# Nanobody design against a hemerythrin-like domain-containing protein

Target, a hemerythrin-like domain-containing protein from unclassified Betaproteobacteria: MPKTKPTTPSAIELLKQDHDYLKQAYRRFEKMDRQDRPALRALVGDVCRVLETHVKLEEELFYPAVRKVLGDEDLMHEAEIAHDFAKILVGRLKRMKVTDSAYVATFTVLCEYVMQHIKDEESEIFDKAKRRKLDLQALGRKLIARKIDLEEAK

Starting nanobody, numbered sequentially along the chain: QVQLVESGGGLVQAGGSLRLSCAASRRIDEFWSLAWFRQAPGKEREFVAKIYSYVPRTTYGDSVKGRFTISRDKGKNTVYLQMDSLKPEDTAVYYCAASEYLPSASYAEGFAYWGQGTQVTVSS

Modelled complex:
């Protein structure tokens, strides 16, 4: 039977769109000419902006909802602590010039950390949340509205 | 593969109205947002209007607020720009654009797909 369901993403589908962007951005970074400083600065800026919005969506809306149904406080604390490390590196990158000797290394460490966090989150939190009684469509609508508010405020 | 095709451009007298259409080869509710931009000769591309697929929200450039209205019809897979109270400074090529994802708040840089454009000329 053909699928005719609405294209509005669930909470998990929406967050995975951010994850897919970040994965693709890291692949572009791995292949780019790092001496092309305008391109490097643009890529790093985009990644940092996506991460900041993504982390806010998860901490404000997604994690509180998931916490209520998973009952695994250690897992939720680990995820939040991982976000704290990402925030530190994003903050450093925003204060650096693209010409700083540590710029590429700092971004590399951020990307590698984020890739591992995404892998853990999808395999632990997302998979468990799908199996719980949680309205991921309603949560998705809340995330969409908040994401737009955050993007418009910039 | 996404195609966006604008239509409805033309010549119109100042104070008049015109409605542009943008037909998409893919369902428009699969895009994060759809937008209109314009470019006058010798000028940089200018944001005109944006509509989000997942919420009933619209945004307009300052120069067109109150005069232009962006809308959509999911059944026809089409986005519209109703342009009222047209002025000679509205003369430009108008482009439809779509984003599957908004990685930043940048208007032009956040749009991956672009139409060919349609000319709008407003005579005084």
């Amino acid at each position: 039977m053909p699928k005719t369901k609405p294209t509005t993403p669930s909470a998990i589908e929406l967050l995975k769109q951010d994850h897919d962007y970040l994965k693709q951005a890291y692949r572009r970074f791995e292949k780019m000419d790092r001496q092309d400083r305008p391109a490097l600065r643009a890529l790093v800026g985009d990644v940092c902006r996506v991460l900041e919005t993504h982390v806010k969506l998860e901490e404000e809306l997604f994690y509180p909802a998931v916490r209520k149904v998973l009952g695994d406080e250690d897992l939720m604390h680990e995820a939040e602590i991982a976000h704290d490390f990402a925030k530190i590196l994003v903050g450093r990158l925003k204060r650096m010039k693209v010409t700083d000797s540590a710029y590429v290394a700092t971004f590399t460490v951020l990307c590698e950390y984020v890739m591992q966090h995404i892998k853990d989150e999808e395999s632990e939190i997302f998979d468990k949340a799908k199996r719980r009684k949680l309205d991921l469509q309603a949560l998705g609508r809340k995330l969409i509205a908040r994401k737009i508010d955050l993007e418009e405020a910039k | 593969q996404v195609q966006l095709v604008e239509s409805g451009g033309g010549l119109v007298q100042a104070g008049g109205s015109l409605r542009l259409s943008c037909a998409a080869s893919r369902r428009i509710d699969e895009f994060w947002s759809l937008a209109w931009f314009r470019q006058a000769p010798g000028k940089e591309r200018e944001f005109v209007a944006k509509i989000y697929s997942y919420v009933p929200r619209t945004t307009y450039g300052d120069s067109v607020k109150g005069r232009f209205t962006i809308s959509r019809d999911k059944g026809k897979n089409t986005v519209y720009l109703q342009m009222d109270s047209l002025k000679p400074e509205d003369t430009a090529v108008y482009y439809c654009a779509a984003s599957e994802y908004l990685p930043s708040a940048s208007y032009a840089e956040g749009f991956a797909y672009w139409g060919q454009g349609t000319q709008v000329t407003v005579s005084s």

All structures and changes in binding described here were predicted by computation, and none was measured.

Step 1. Ala105Phe, in CDR3, had a positive predicted effect and became the incumbent. Alanine had made no lasting contact, whereas the ring lay against target Tyr21, Gln24, Ala25, Arg28 and Leu43, probably covering surface that a methyl group could not reach. The pose shifted, adding hydrogen bonds from binder Trp32 to target Glu151 and from the binder's Tyr101 backbone to target Lys147.

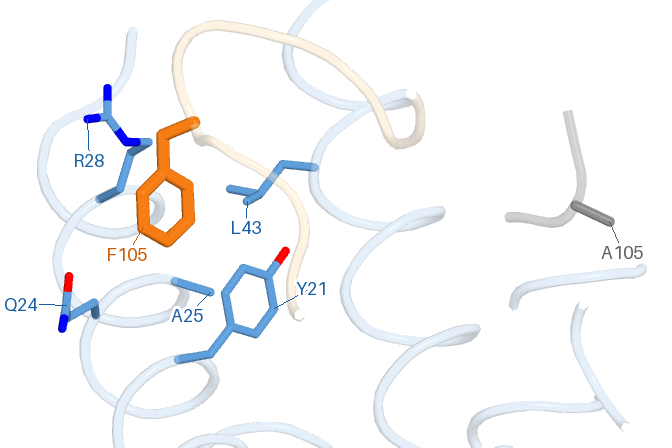
Ala105Phe near target Tyr21, Arg28 and Leu43, with the old binder overlaid on the new pose, the old side chain gray, the new one orange and target residues blue. In every panel, a dashed line is a polar contact in that particular model; a bond that most other predictions lack is treated as absent in the text.

Step 2. Tyr101Ser/Leu102Trp, in CDR3, was predicted to be deleterious. Tyr101 had packed against target Leu14, Gln17, Asp18 and Lys147 and hydrogen-bonded to the last two, but serine only grazed Gln17. In a shifted pose, Trp102 took over those contacts while giving up the leucine's hold on target Tyr21 and Val50.

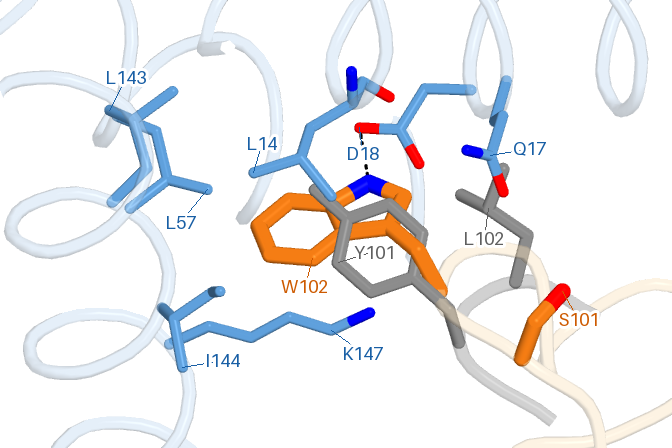
Tyr101Ser/Leu102Trp with target Leu14, Gln17, Asp18 and Lys147, the old binder overlaid on the new pose.

Step 3. The predicted effect of Tyr54Leu/Tyr101Arg was negative. Leu54, in CDR2, kept target Pro9 and Ile144 but lost Thr8. Arg101 merely brushed target Thr7, Pro9 and Gln17, reproducing neither the tyrosine's packing nor its hydrogen bonds. The pairing left each replacement's share unclear.

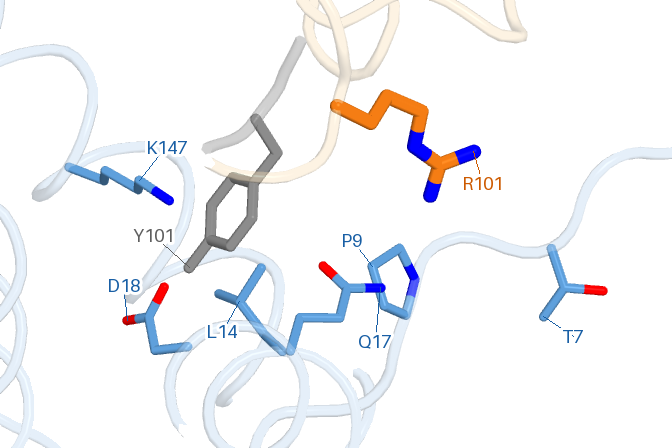
Tyr101Arg with target Leu14, Gln17, Asp18 and Lys147.

Step 4. Tyr107Arg, in CDR3, was predicted to be strongly deleterious. The variant could not be placed reliably on the target. Tyr107 had no stable target contact, so the contacts offered no explanation, though the ring may have supported the loop's shape.

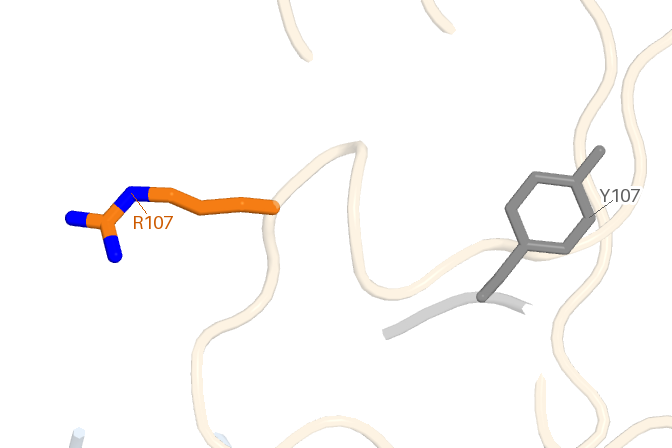
Tyr107Arg overlaid on the earlier pose, with no target residue close enough to draw.

Step 5. For Pro103Ile/Phe105Leu, the predicted effect was negative. Pro103 had touched target Tyr21, Asp46 and Val50, of which isoleucine retained only Val50. Leu105 met target Asp46 in place of the phenylalanine's broad patch. The pose moved, and the loss of proline's rigidity, the aromatic ring or both may have been responsible.

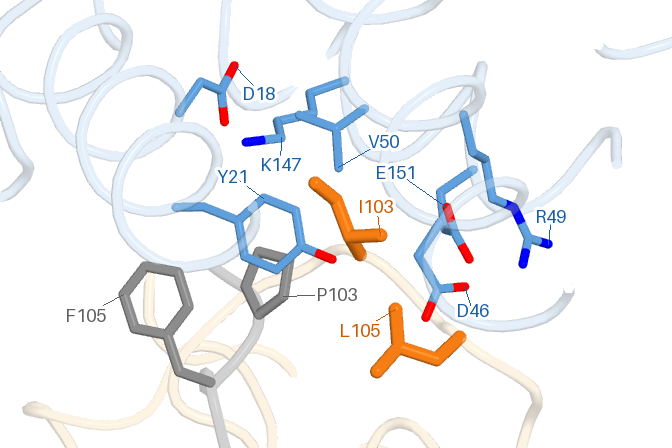
Pro103Ile/Phe105Leu with target Tyr21, Asp46 and Val50, the old binder overlaid on the new pose.

Step 6. Leu34Met, in CDR1, was predicted to be neutral, and the incumbent stayed. Neither hydrophobic side chain engaged the target steadily. Binder Val55 picked up a contact with target Ile148, to no evident benefit.

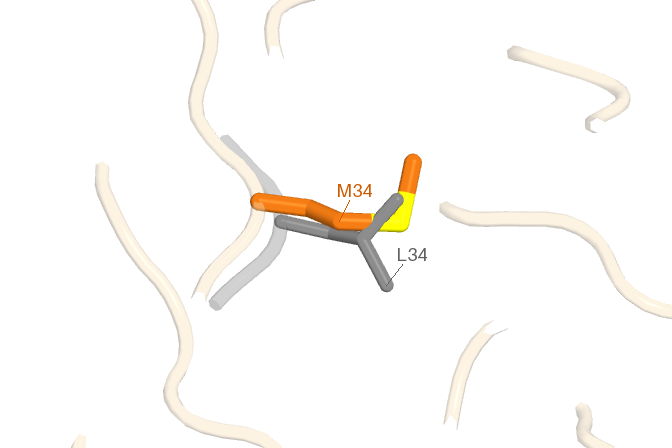
Leu34Met, with no target residue close enough to draw.

Step 7. Tyr52Phe/Pro103Tyr had a large negative predicted effect. Without its hydroxyl, CDR2 residue 52 kept target Ile148 but lost the hydrogen bond to Glu152. Tyr103 bonded to target Asp18 in a shifted pose, while binder Trp32 and Thr59 lost their bonds to target Glu151 and Glu152. The new bond apparently could not offset the losses at these glutamates.

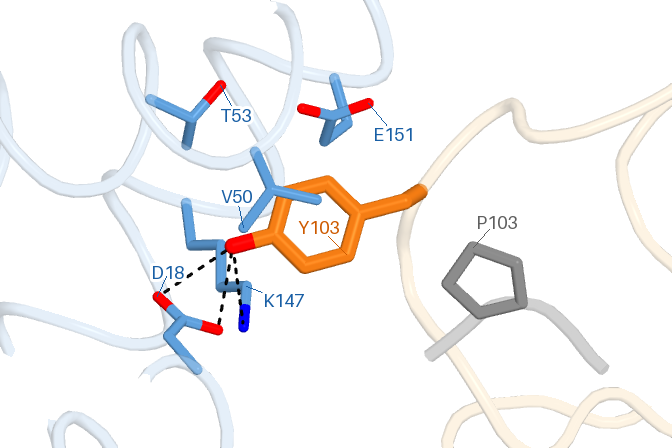
Pro103Tyr with target Asp18, Val50, Thr53, Lys147 and Glu151, the old binder overlaid on the new pose.

Step 8. On its own, Tyr101Ser was predicted to be strongly deleterious. A hydrogen bond to target Gln17 was all that replaced the tyrosine's contacts, and as the pose moved, binder Leu102 and Phe105 also lost packing. The ring thus seemed to anchor CDR3, and the milder result in step 2 suggested that Trp102 had partly stood in for it.

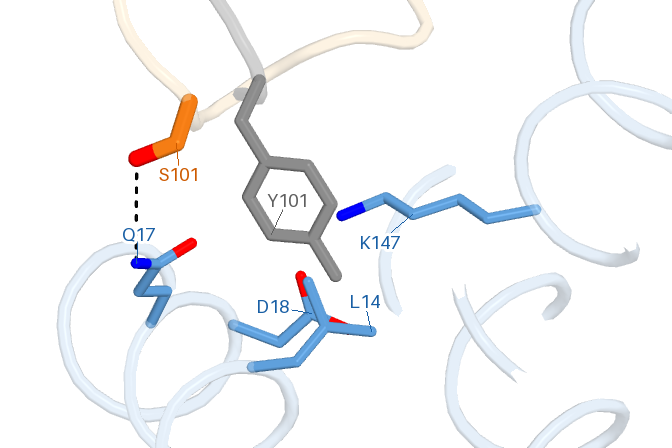
Tyr101Ser with target Leu14, Gln17, Asp18 and Lys147.

Step 9. The predicted effect of Tyr54Glu was strongly negative. Tyr54 had rested on target Thr8, Pro9 and Ile144, whereas the variant gave no trustworthy pose. A carboxylate was probably ill suited to this largely nonpolar patch.

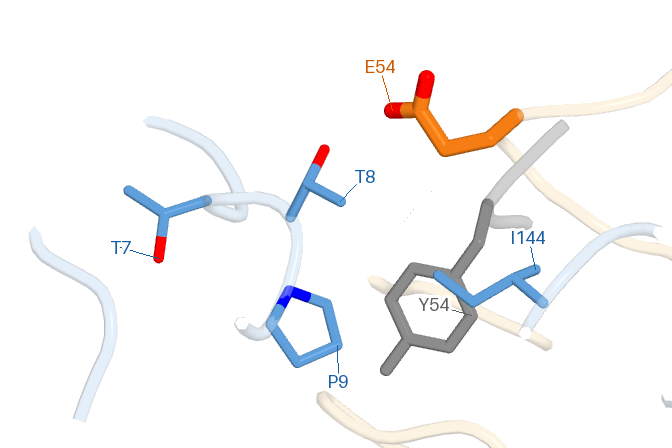
Tyr54Glu with target Thr7, Thr8, Pro9 and Ile144.

Step 10. Tyr54Trp/Glu109Arg was predicted to be deleterious. Tryptophan covered the same target residues as tyrosine, and in CDR3, Arg109 lost the glutamate's faint contact with target Arg49. The pose shifted, costing binder Thr59 and Tyr101 their hydrogen bonds to the target. Added bulk at 54 or the charge reversal at 109 could have been the cause.

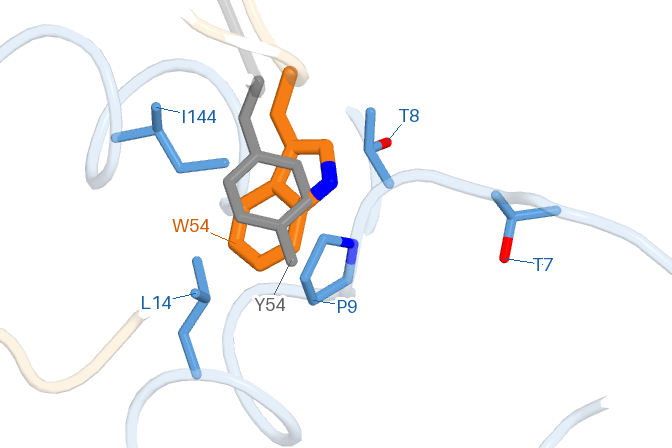
Tyr54Trp with target Thr8, Pro9, Leu14 and Ile144.

Step 11. With Tyr101Phe/Leu102Asp, the predicted effect was strongly negative. The pose moved, leaving Phe101 against target Gln17 alone. Asp102 scarcely reached target Lys147 and abandoned the leucine's contacts with Gln17, Tyr21 and Val50. An acid plausibly fitted poorly on this hydrophobic surface near target Asp18, although the missing hydroxyl at 101 may also have mattered.

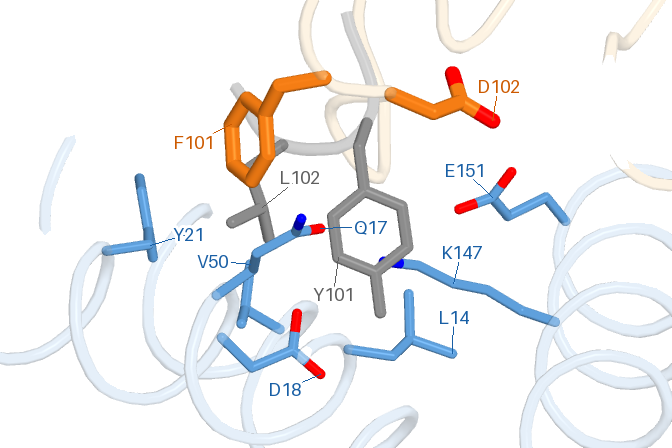
Tyr101Phe/Leu102Asp with target Gln17, Asp18, Tyr21, Val50 and Lys147.

Step 12. Arg57His/Tyr101Arg was predicted to be strongly deleterious. No dependable pose emerged. In the incumbent, CDR2 Arg57 lay on target Ile148 and formed salt bridges with Asp149 and Glu152. Histidine, shorter and mostly uncharged, was unlikely to keep those bridges, but the Tyr101 anchor had been removed as well.

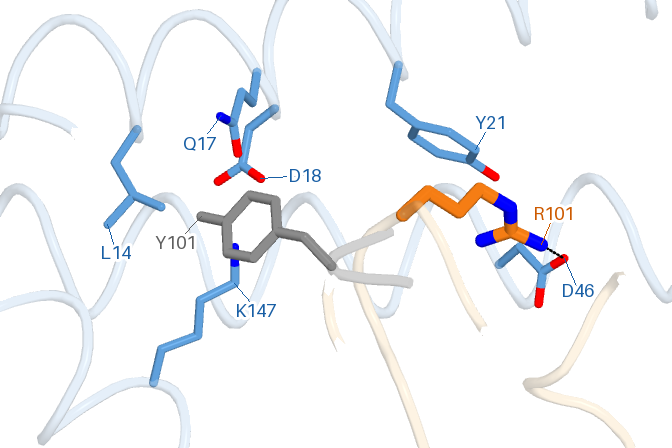
Tyr101Arg with target Leu14, Gln17, Asp18 and Lys147.

Step 13. Phe105Asn had a negative predicted effect. The small polar side chain left the patch around target Tyr21 and Leu43 and hardly touched Glu151. The hydrogen bonds gained in step 1 disappeared too, suggesting that the ring helped seat other parts of the binder.

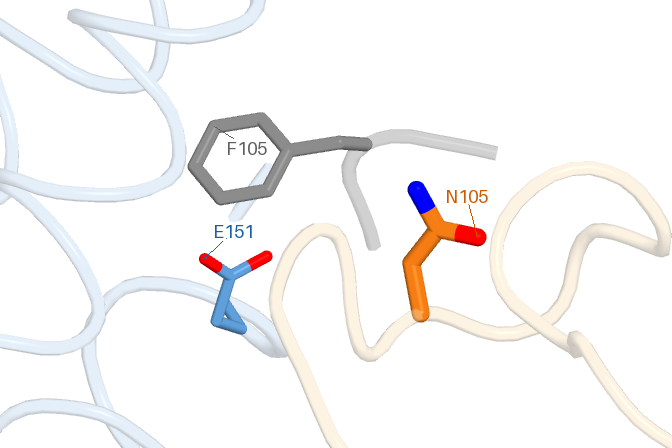
Phe105Asn with target Glu151, the old binder overlaid on the new pose.

Step 14. Tyr54Leu alone was predicted to be beneficial and was carried forward. Leucine kept only target Ile144, and binder Tyr101 lost its hydrogen bond to target Asp18, so the contacts did not account for the gain. A compact aliphatic side chain may simply have fitted Ile144 better. The result pointed to Tyr101Arg as the liability in step 3.

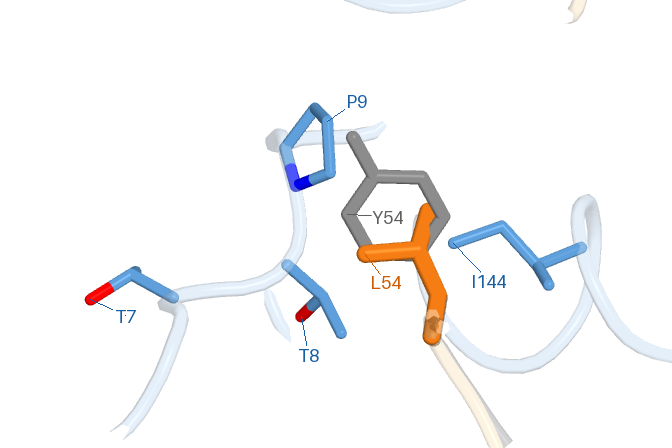
Tyr54Leu with target Thr7, Thr8, Pro9 and Ile144.

Step 15. For Leu102Trp, the predicted effect was negative. Tryptophan kept the leucine's packing against target Gln17, Asp18, Tyr21 and Val50 and added a hydrogen bond to Asp18. The binder's Pro103 backbone also bonded to target Tyr21. These added contacts left the decline unexplained.

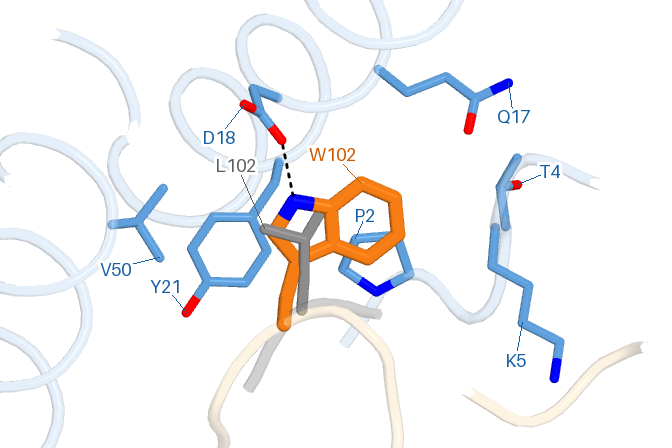
Leu102Trp with target Gln17, Asp18, Tyr21 and Val50.

Step 16. Arg57Leu/Phe105Pro was predicted to be strongly deleterious. Leu57 could form no salt bridge with target Asp149 and only skimmed Ile148. Pro105 made no lasting contact, whereas the incumbent's phenylalanine lay against target Arg28 and Leu43. Both CDR2 and CDR3 lost contacts in the shifted pose, so neither replacement could be singled out.

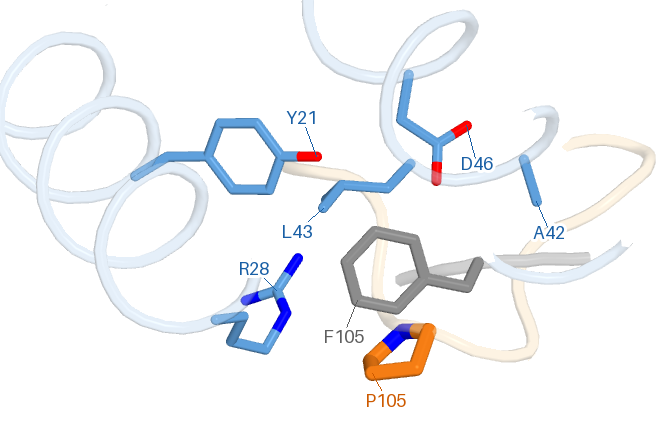
Phe105Pro with target Tyr21, Arg28, Ala42, Leu43 and Asp46.

Step 17. The predicted effect of Ser53Thr/Leu102Trp was positive, and the pair entered the incumbent. Trp102 hydrogen-bonded to target Asp18, kept Tyr21 and Val50, and extended to the target's Thr53 and Lys147. Binder Ser104 gained a bond to target Asp46, and Phe105 moved from target Arg28 and Leu43 to Arg49. Binder residue 53, in CDR2, had no steady contact before or after, yet it was the only difference from step 15. The threonine therefore seemed to act indirectly, perhaps by adjusting the loops around the tryptophan.

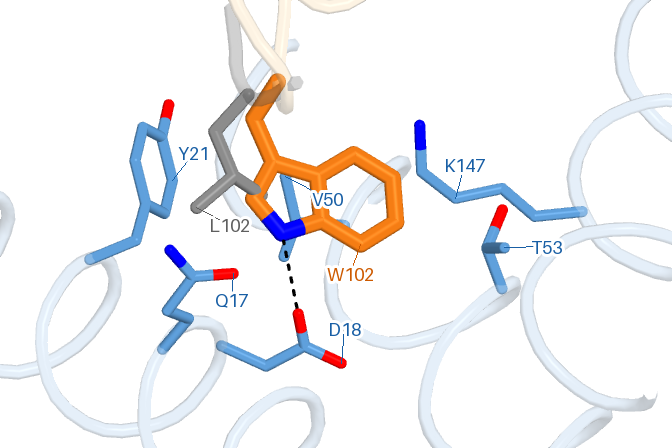
Leu102Trp with target Asp18, Tyr21, Val50, Thr53 and Lys147.

Step 18. Asp29Ser/Tyr101Ser had a strongly negative predicted effect. CDR1 residue 29 made no stable contact in either form, while Ser101 lost the tyrosine's hold on target Leu14 and Lys147. In the altered pose, binder Trp102 slid toward target Leu14 and Gln17 and away from Tyr21 and Val50. As in step 2, it apparently could not cover both sites.

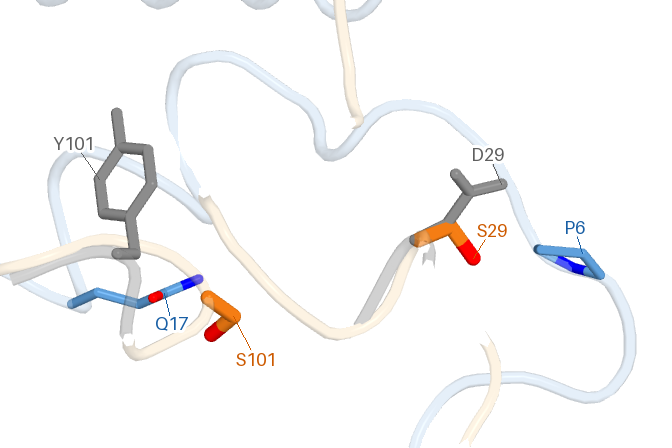
Asp29Ser/Tyr101Ser with target Pro6 and Gln17, the old binder overlaid on the new pose.

The best design was the incumbent from step 17, carrying Ser53Thr/Tyr54Leu/Leu102Trp/Ala105Phe. It was predicted to bind far better than the starting nanobody, and its interface was modelled with confidence.

Final sequence: QVQLVESGGGLVQAGGSLRLSCAASRRIDEFWSLAWFRQAPGKEREFVAKIYTLVPRTTYGDSVKGRFTISRDKGKNTVYLQMDSLKPEDTAVYYCAASEYWPSFSYAEGFAYWGQGTQVTVSS

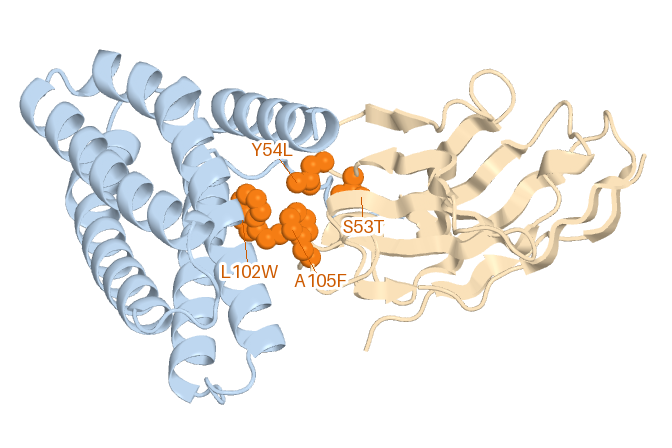
The final complex, with the target pale blue, the binder pale orange and side chains that differ from the start as orange spheres.

For this target, the predictions favored an aromatic CDR3. Tyr101 lay against target Leu14 and Lys147, and every variant that replaced it fared worse. Trp102 spanned target Asp18, Tyr21 and Val50, but improved on leucine only alongside binder Thr53. Phenylalanine was the best residue tried at 105, although its partners varied and it ended on target Arg49, with binder Ser104 bonded to target Asp46.

On the target helix running from Ile144 to Glu152, the predictions favored hydrophobic packing flanked by positive charges and hydrogen-bond donors. Binder Trp32, Tyr52, Leu54 and Val55 covered target Ile144 and Ile148, with leucine preferred at 54. Binder Arg57 paired with target Asp149 and Lys50 with Glu151 and Glu152, while binder Trp32, Tyr52 and Thr59 supplied hydrogen bonds to those glutamates.

The predictions argued most directly against serine at binder position 101, glutamate at 54, asparagine at 105 and arginine at 107. Aspartate at 102 and the loss of Tyr52, Arg57 or Pro103 also looked unfavorable, though these were tried only in pairs. Extra contacts alone did not guarantee a better predicted outcome.